Designing a minibinder against an oyster perlucin-like protein

An isoleucine marks this site on the perlucin-like protein of Crassostrea virginica: a greasy side chain in an otherwise polar, acidic stretch of loop. The binder facing it is a helical protein of 87 residues. Every structure here is modelled, and every effect on binding is a computational judgement of that model, with nothing measured.

The target sequence, which may be one domain of the protein: MRTMKTYIAILVGILAIQIAESAQSCKKGWILYDKRCYIFSKSPVPFLDAMSACYDLGAQLLEIRDRFEEKWVDLQCRLRGYTYGVWLGFSDIQTEGQFVSLTDARSVRYANWMAGYPNNLNGAEHCAMYWWSHKGWNDSPCSQKINYACTKPIENNRTC

The starting binder: MSLPKFSFKSASEYLRESIKKAFDKHSDSDDDEKSSKVVKEAMDLFRRLMRRMRRRGVDPETAQEINRQLIVLLFKLLIEQRRKAKQ

The two are predicted to dock like this:
Amino acid sequence: MRTMKTYIAILVGILAIQIAESAQSCKKGWILYDKRCYIFSKSPVPFLDAMSACYDLGAQLLEIRDRFEEKWVDLQCRLRGYTYGVWLGFSDIQTEGQFVSLTDARSVRYANWMAGYPNNLNGAEHCAMYWWSHKGWNDSPCSQKINYACTKPIENNRTC
Amino acid sequence: MSLPKFSFKSASEYLRESIKKAFDKHSDSDDDEKSSKVVKEAMDLFRRLMRRMRRRGVDPETAQEINRQLIVLLFKLLIEQRRKAKQ
């Protein structure tokens, strides 16, 4: 019927608009999770190089903010076969053992440290990382080569 | 050796020069060890600067705001100098 064809055309048009908006959510090579785009490294690097790589992409080093994001990150590490996990954009620079976001220097609200961590072993400076096989956070030497993820808000904000 | 007066401008200048010196000091280290040593040295330097601020009687609210800005600046400076060292 003509009314049915008009309905189908409208639905197809609505779907096309939704698909276009989803395709503009993240650049090629980035994956969407919870209104953010993420990219996971192919190679492990020292902490400062991970920060530099994310900065060059206009993004920030991953900061796990809740248990749901952590489970999703864990899956990404497992799917990619990472030896350890990913660096986290946190530091205890102000007070040893008290971590803050490297993006805005505010206190961390969610943390999942492994028992006995952070420990700053042997007085060497340690950086925060998520260790997927142990389901928790560890402090590792900042010179160790560990994979990383960069994240940024979805770029396809509507303009009025 | 003491800063004339505590301000964000004077503290940020001090951090910039100190981080540059830290990278130059470890220029002969291999890249992996250099990154770790410079990060550690920068963190130690920052903690010393914070202790000086408290000793000078900077009021707690002003100190907290300066501290936040300096943390963000410190890591931007570390990235900047790391990129220069790789050129």

At the start, the binder's second and third helices both reach that isoleucine, the target's Ile93. The second helix also meets the target's Glu125, while the third runs along a target helix bearing Leu48, Asp49, Met51, Ser52, Tyr55 and Asp56. Each variant carries two substitutions in the binder and is made from, and compared with, the reference, meaning the best design so far.

1. Is predicted binding lower or higher after Arg47Gln and Phe75Glu? Result: Lower, and the starting design remains the reference. In the reference, the binder's Arg47, on its second helix, hydrogen-bonds to the backbone of the target's Asp92 and Ile93. Its Phe75, on the third helix, rests against the target's Met51 and Leu102. The variant cannot be placed reliably, so its contacts are unknown. Glutamine gives up reach and positive charge beside an acidic loop, and glutamate brings negative charge to a greasy patch; either could be responsible.

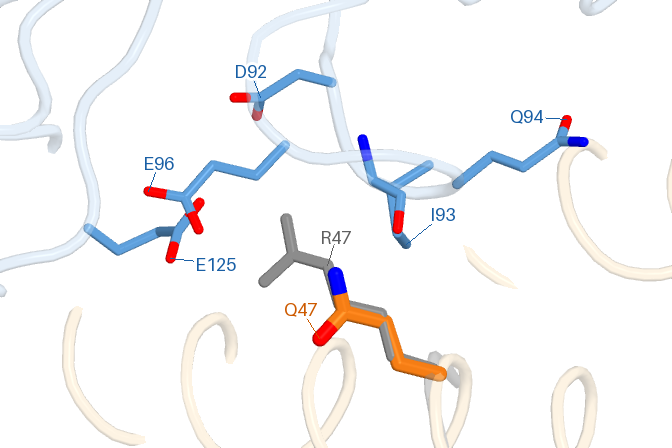
Arg47Gln near the target's Asp92, Ile93 and Glu96, with the variant laid onto the earlier design's pose and, as in all close-ups, the old side chain gray, the new one orange and target residues blue. Only one of the repeated predictions is pictured each time, with dashes for its possible hydrogen bonds; some don't hold up in repeat predictions, and the text doesn't count them.

2. What happens to modelled binding with Phe23Gly and Asp32Met? Result: Nothing really; it is roughly unchanged, and the reference stays. Phe23, on the binder's first helix, only grazes the target's Leu48, and glycine makes no lasting contact. Asp32, in a binder loop, touches the target's Pro46 and forms a salt bridge with Lys145. Methionine gives up the bridge but lies against Pro46 and Ser143. With other contacts shifting both ways, neither the ring nor the bridge appears essential.

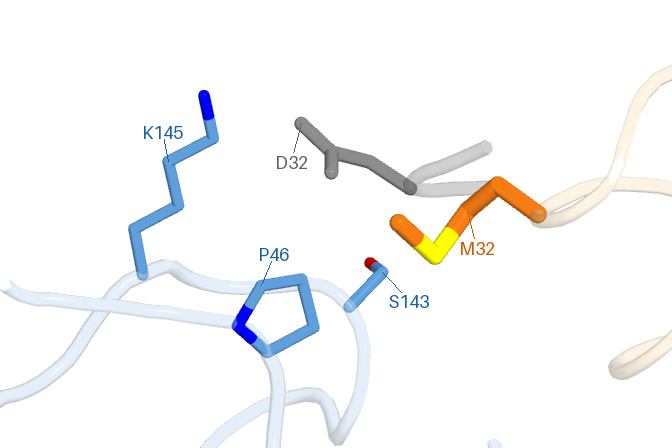
Asp32Met with the target's Pro46, Ser143 and Lys145.

3. Does the Arg47Leu and Met50Leu variant show enhanced predicted affinity over the reference? Result: No, diminished, so it is dropped. Both positions are on the binder's second helix, where Arg47 bonds to the target's loop backbone and Met50 leans on the target's Gln94. The model finds no dependable arrangement for the variant. A leucine side chain cannot donate hydrogen bonds, which makes position 47 the likelier cause, although the change at 50 may contribute.

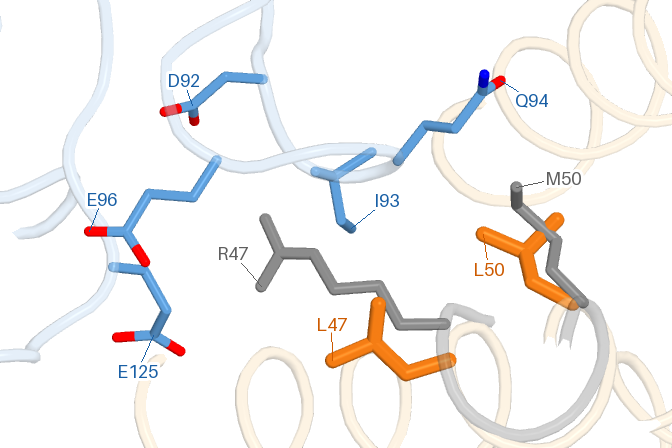
Arg47Leu and Met50Leu beside the target's Asp92, Ile93 and Gln94.

4. After Val72Thr and Phe75Lys, is the binder expected to attach better than before? Result: No, it attaches less well in the prediction, and the reference holds. On the binder's third helix, Val72 touches the target's Asp104 and Phe75 covers Met51 and Leu102. The variant's position on the target is uncertain. Threonine is close to valine in shape but more polar, while lysine replaces a broad ring with a thin, charged chain. Lost coverage of the greasy patch is a plausible explanation.

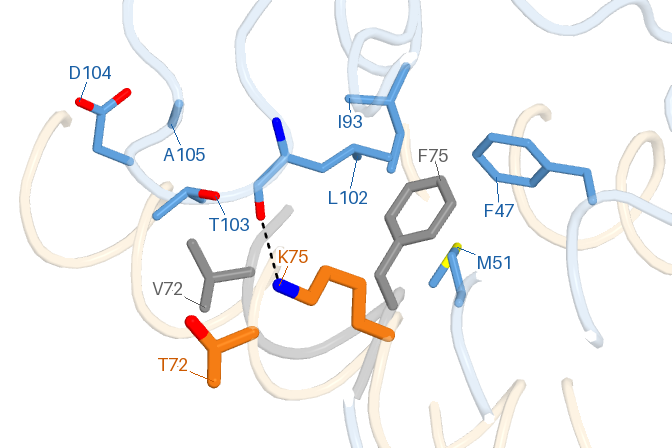
Phe75Lys and Val72Thr with the target's Met51, Leu102 and Asp104.

5. Do Arg47Val and Arg83Ala hurt or help predicted binding? Result: They hurt, and neither is kept. Arg83, late in the binder's third helix, lies against the target's Tyr55 and forms a salt bridge with Asp56. Alanine can make no such bridge, and valine cannot replace the hydrogen bonds of Arg47. No trustworthy complex emerges. Removing two positive charges from a binder facing an acidic surface probably matters, but their shares cannot be separated.

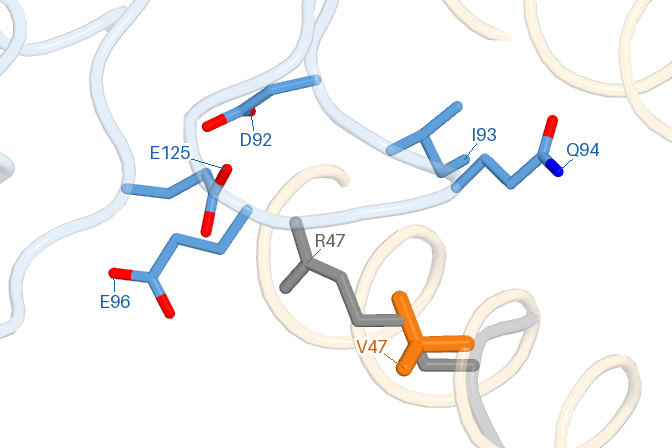
Arg47Val near the target's Asp92, Ile93 and Glu96, with the variant laid onto the earlier design's pose.

6. Is computed binding lower or higher after Lys40Tyr and Leu78Tyr? Result: Lower, leaving the reference in place. Lys40, on the binder's second helix, sits against the target's Glu125, and Leu78, on the third, meets the target's Leu48. The model cannot settle on a placement for the variant. One tyrosine removes a positive charge near an acid, and the other may fit poorly where two leucines meet.

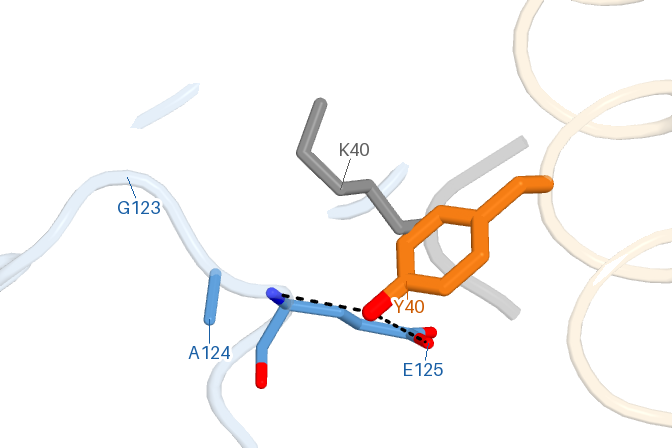
Lys40Tyr beside the target's Gly123, Ala124 and Glu125.

7. What happens to predicted binding with Phe75Trp and Ile79Ala? Result: It improves greatly, and this variant becomes the reference. Where Phe75 touches the target's Met51 and Leu102, the larger tryptophan spans Phe47, Leu48, Ser91 and Leu102. One turn along the binder's helix, Ala79 keeps isoleucine's contacts with the target's Met51, Ser52 and Tyr55, and its backbone gains a hydrogen bond to Ser52. The bigger ring may fill the greasy patch while the smaller neighbour lets the helices approach. The credit belongs to the pair.

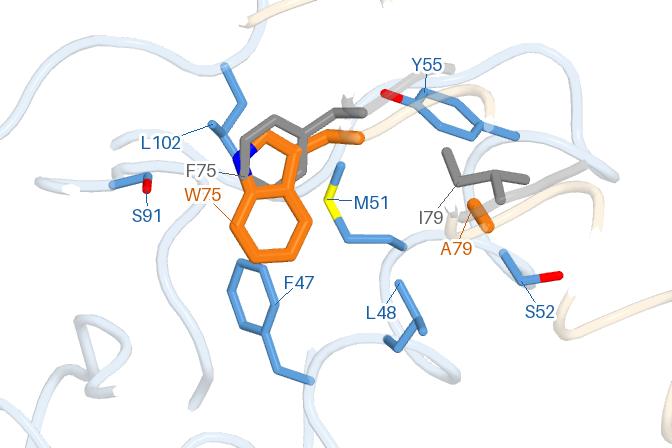
Phe75Trp and Ile79Ala with the target's Phe47, Leu48, Met51, Ser52 and Leu102.

8. Does the Lys34Arg and Leu78Val variant show enhanced modelled affinity over the reference? Result: No, greatly diminished, and it is discarded. Lys34, on the binder's second helix, has no lasting contact with the target, and arginine preserves its charge. Leu78 touches the target's Leu48. With no reliable complex to inspect, suspicion falls on valine, which is shorter and less suited to a helix than leucine.

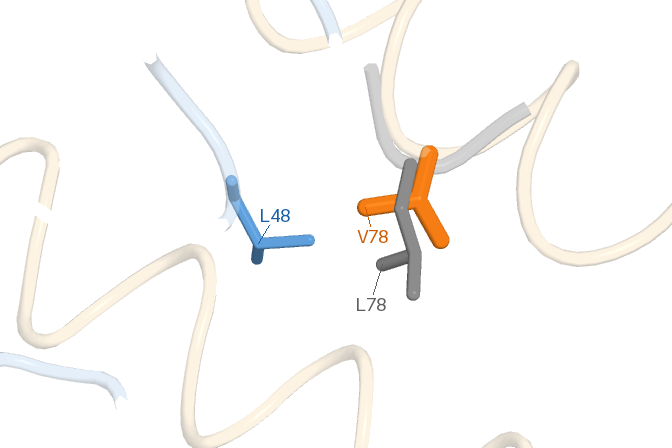
Leu78Val next to the target's Leu48.

9. After Arg68Glu and Arg82Val, is the binder predicted to attach better? Result: No, less well, so the reference stays. Both positions lie on the binder's third helix. Glu68 keeps the contact with the target's Ala105 and removes a like-charge pairing with the target's Arg106, which looks favorable. Val82 touches the target's Leu48, Asp49 and Ser52 but loses arginine's salt bridge to Asp49, and the binder's Ile71 slips off Ala105. Leaving Asp49 without a polar partner at 82 may outweigh any relief at 68.

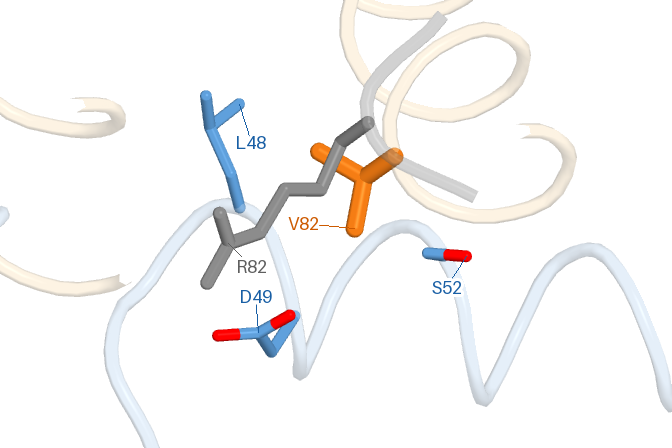
Arg82Val with the target's Leu48, Asp49 and Ser52.

10. Do Lys76His and Arg82Gln hurt or help computed binding? Result: Neither, and the reference is retained. On the binder's third helix, His76 rests against the target's Tyr55 as lysine does. Gln82 still touches the target's Leu48 and trades the salt bridge with Asp49 for a hydrogen bond, while polar contacts elsewhere come and go. A neutral donor at 82 seems able to stand in for the charge.

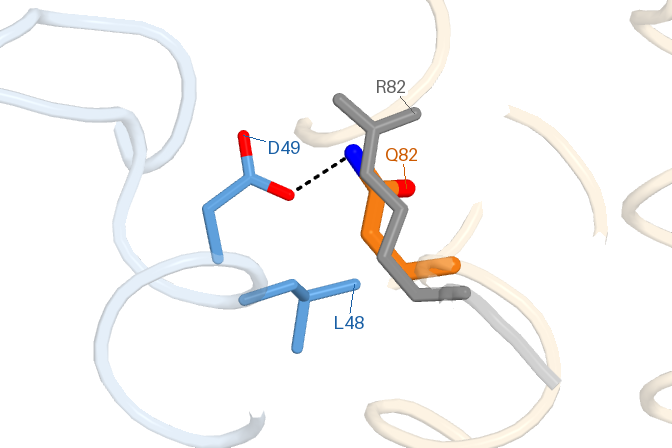
Arg82Gln with the target's Leu48 and Asp49.

11. Is predicted binding lower or higher after Leu78Met and Arg82Phe? Result: Lower, so both are set aside. Met78 keeps the contact with the target's Leu48. Phe82 lies against Leu48 and Asp49 but offers the acid neither a charge nor a hydrogen bond, and the backbone bond from the binder's Ala79 to the target's Ser52 disappears. As with valine, a nonpolar side chain seems a poor match for Asp49, though methionine may share the blame.

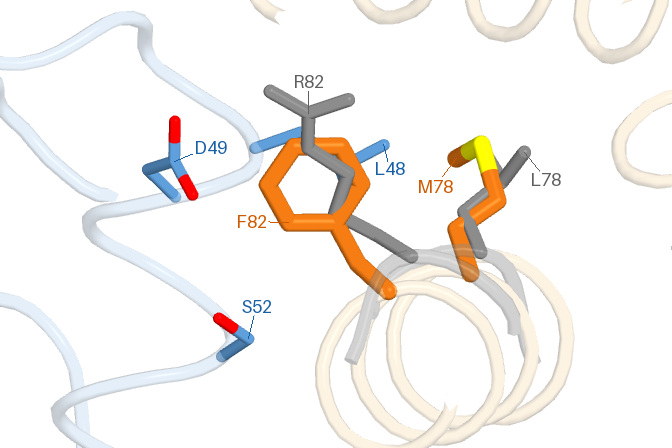
Arg82Phe and Leu78Met with the target's Leu48, Asp49 and Ser52.

12. What happens to modelled binding with Glu33Ala and Lys40Asp? Result: It gets weaker, and the reference stands. Position 33, in a binder loop, makes no lasting target contact in either form. Lys40 only brushes the target's Glu125 in this reference, and Asp40 brushes Leu48 instead. The binder's Trp75 also loses the target's Ser91, and Ala79 loses its bond to Ser52. Reversing a charge near the acidic loops could disturb the fit, but such faint contacts explain little.

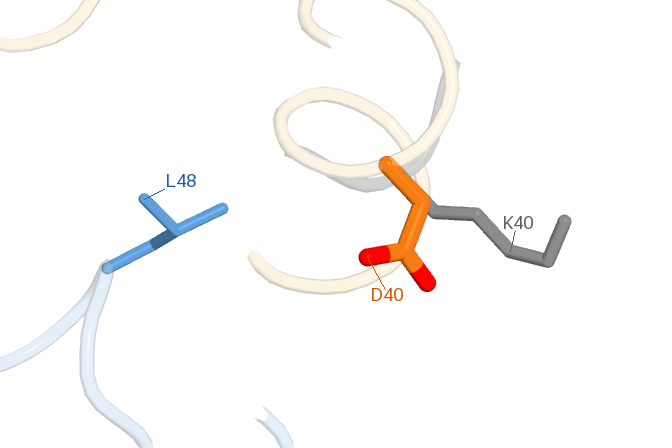
Lys40Asp near the target's Leu48, with the old binder laid onto the new pose.

13. Does the Arg47Gln and Arg83Glu variant show enhanced predicted affinity over the reference? Result: No, sharply diminished, and it is not carried forward. In this reference, the binder's Arg47 forms a salt bridge with the target's Glu125, and Arg83 forms one with Asp56. Glutamine cannot keep the first, and glutamate would set like charges together at the second. The variant has no convincing placement, consistent with the loss of anchors on both helices.

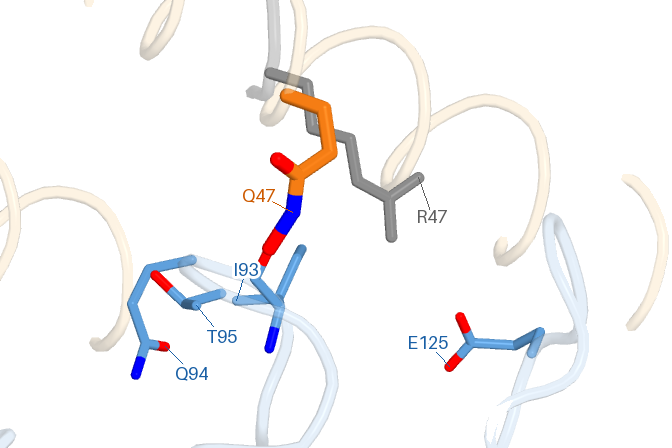
Arg47Gln with the target's Ile93, Gln94, Thr95 and Glu125.

14. After Asn67Arg and Arg82Asn, is the binder expected to attach better? Result: Yes, it attaches better in the prediction and becomes the reference. Early in the binder's third helix, Asn67 hardly reaches the target's Gln94, whereas the longer arginine lies against it. Asn82 stays on the target's Leu48 and replaces the salt bridge to Asp49 with a hydrogen bond. The binder's Leu74 also gains contact with Ile93, and its Lys86 with Asp49. Greater reach at 67 and a compact donor at 82 may both help; neither is tested alone.

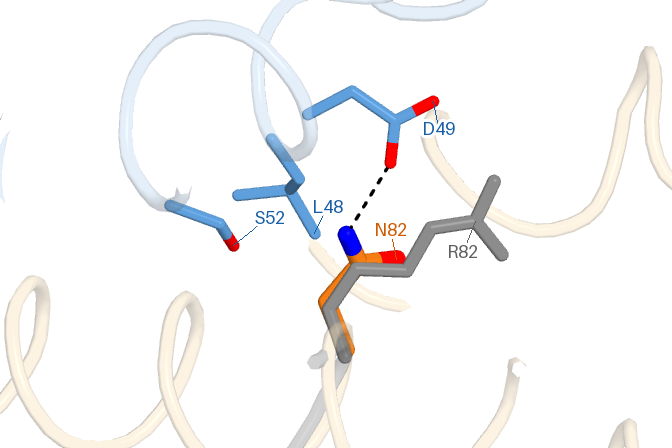
Arg82Asn with the target's Leu48, Asp49 and Ser52.

15. Do Val39Leu and Trp75Arg hurt or help predicted binding? Result: Neither, so the reference keeps valine and tryptophan. On the binder's second helix, Leu39 holds the target's Cys142 and exchanges Leu48 and Glu125 for Phe47. Arg75 gives up tryptophan's contacts with the target's Phe47, Leu48 and Ser91, but still touches Met51 and Leu102 and hydrogen-bonds to the backbone of Leu102 and Thr103. The binder's Arg47 also gains a salt bridge to Asp92. These bonds may offset the lost coverage, so charge at 75 is not ruled out, despite the earlier lysine and glutamate variants.

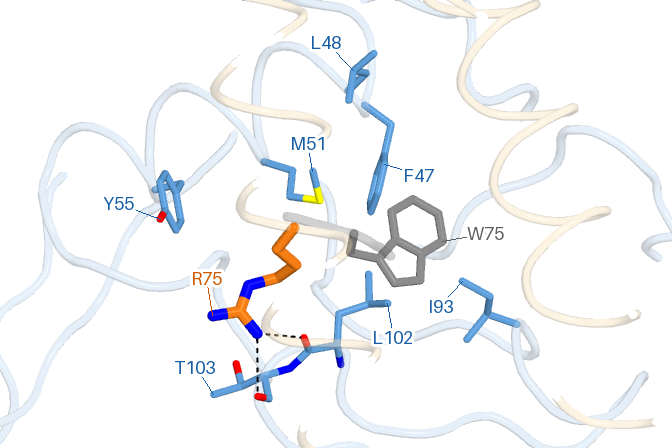
Trp75Arg with the target's Phe47, Met51, Leu102 and Thr103.

16. Is computed binding lower or higher after Glu41Asp and Met43Lys? Result: Higher, and the variant becomes the reference. Both positions are on the binder's second helix, but 41 has no lasting target contact before or after. Lys43 keeps methionine's contacts with the target's Ile93 and Glu125 and adds salt bridges to Asp92, Glu96 and Glu125. The binder's Glu33 and Ser35 also gain hydrogen bonds around the target's Cys142 and Ser143. Lysine is the likelier contributor, with a hydrocarbon stem for Ile93 and a charged tip for the acids, though it is not isolated.

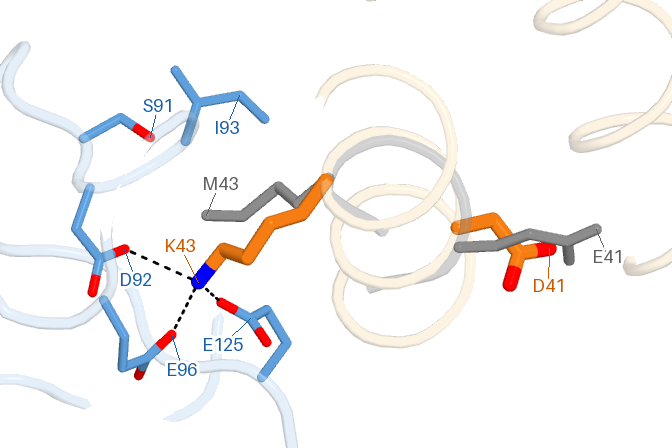
Met43Lys and Glu41Asp, with the target's Asp92, Ile93, Glu96 and Glu125.

This last reference is the best design overall. It carries Glu41Asp, Met43Lys, Asn67Arg, Phe75Trp, Ile79Ala and Arg82Asn, and is predicted to bind far better than the start, with a confidently modelled interface.

The final binder: MSLPKFSFKSASEYLRESIKKAFDKHSDSDDDEKSSKVVKDAKDLFRRLMRRMRRRGVDPETAQEIRRQLIVLLWKLLAEQNRKAKQ

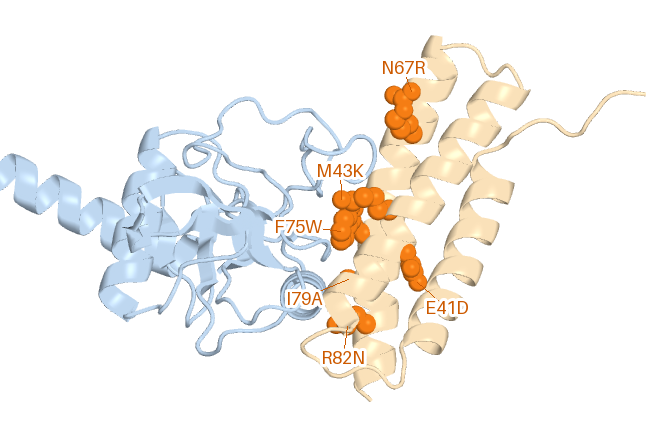
The whole final complex, with the target pale blue, the binder pale orange and the side chains that differ from the start shown as orange spheres.

What does this target want from a binder? Because substitutions come in pairs, the preferences at single positions are inferences. At the target's acidic loops, the predictions favor long, positive side chains: Lys43 among Asp92, Glu96 and Glu125, Arg47 bonding to the loop backbone, and Arg67 reaching Gln94. The binder's Phe46, Ile71 and Leu74 supply nonpolar cover for the target's Ile93.

At the target's greasy patch of Phe47, Met51 and Leu102, the predictions favor Trp75 paired with a small Ala79; arginine at 75, alongside Leu39, is comparable. Along the target's helix, they favor a hydrogen-bond donor such as Asn82 for Asp49 and a positive Arg83 for Asp56. Leucine is best kept at 78, since every variant replacing it is predicted to bind less well, even though it makes no steady target contact in the final model. The predictions weigh against removing arginine from 47 or 83, putting a nonpolar side chain at 82, replacing Lys40 with tyrosine or aspartate, and placing lysine or glutamate at 75.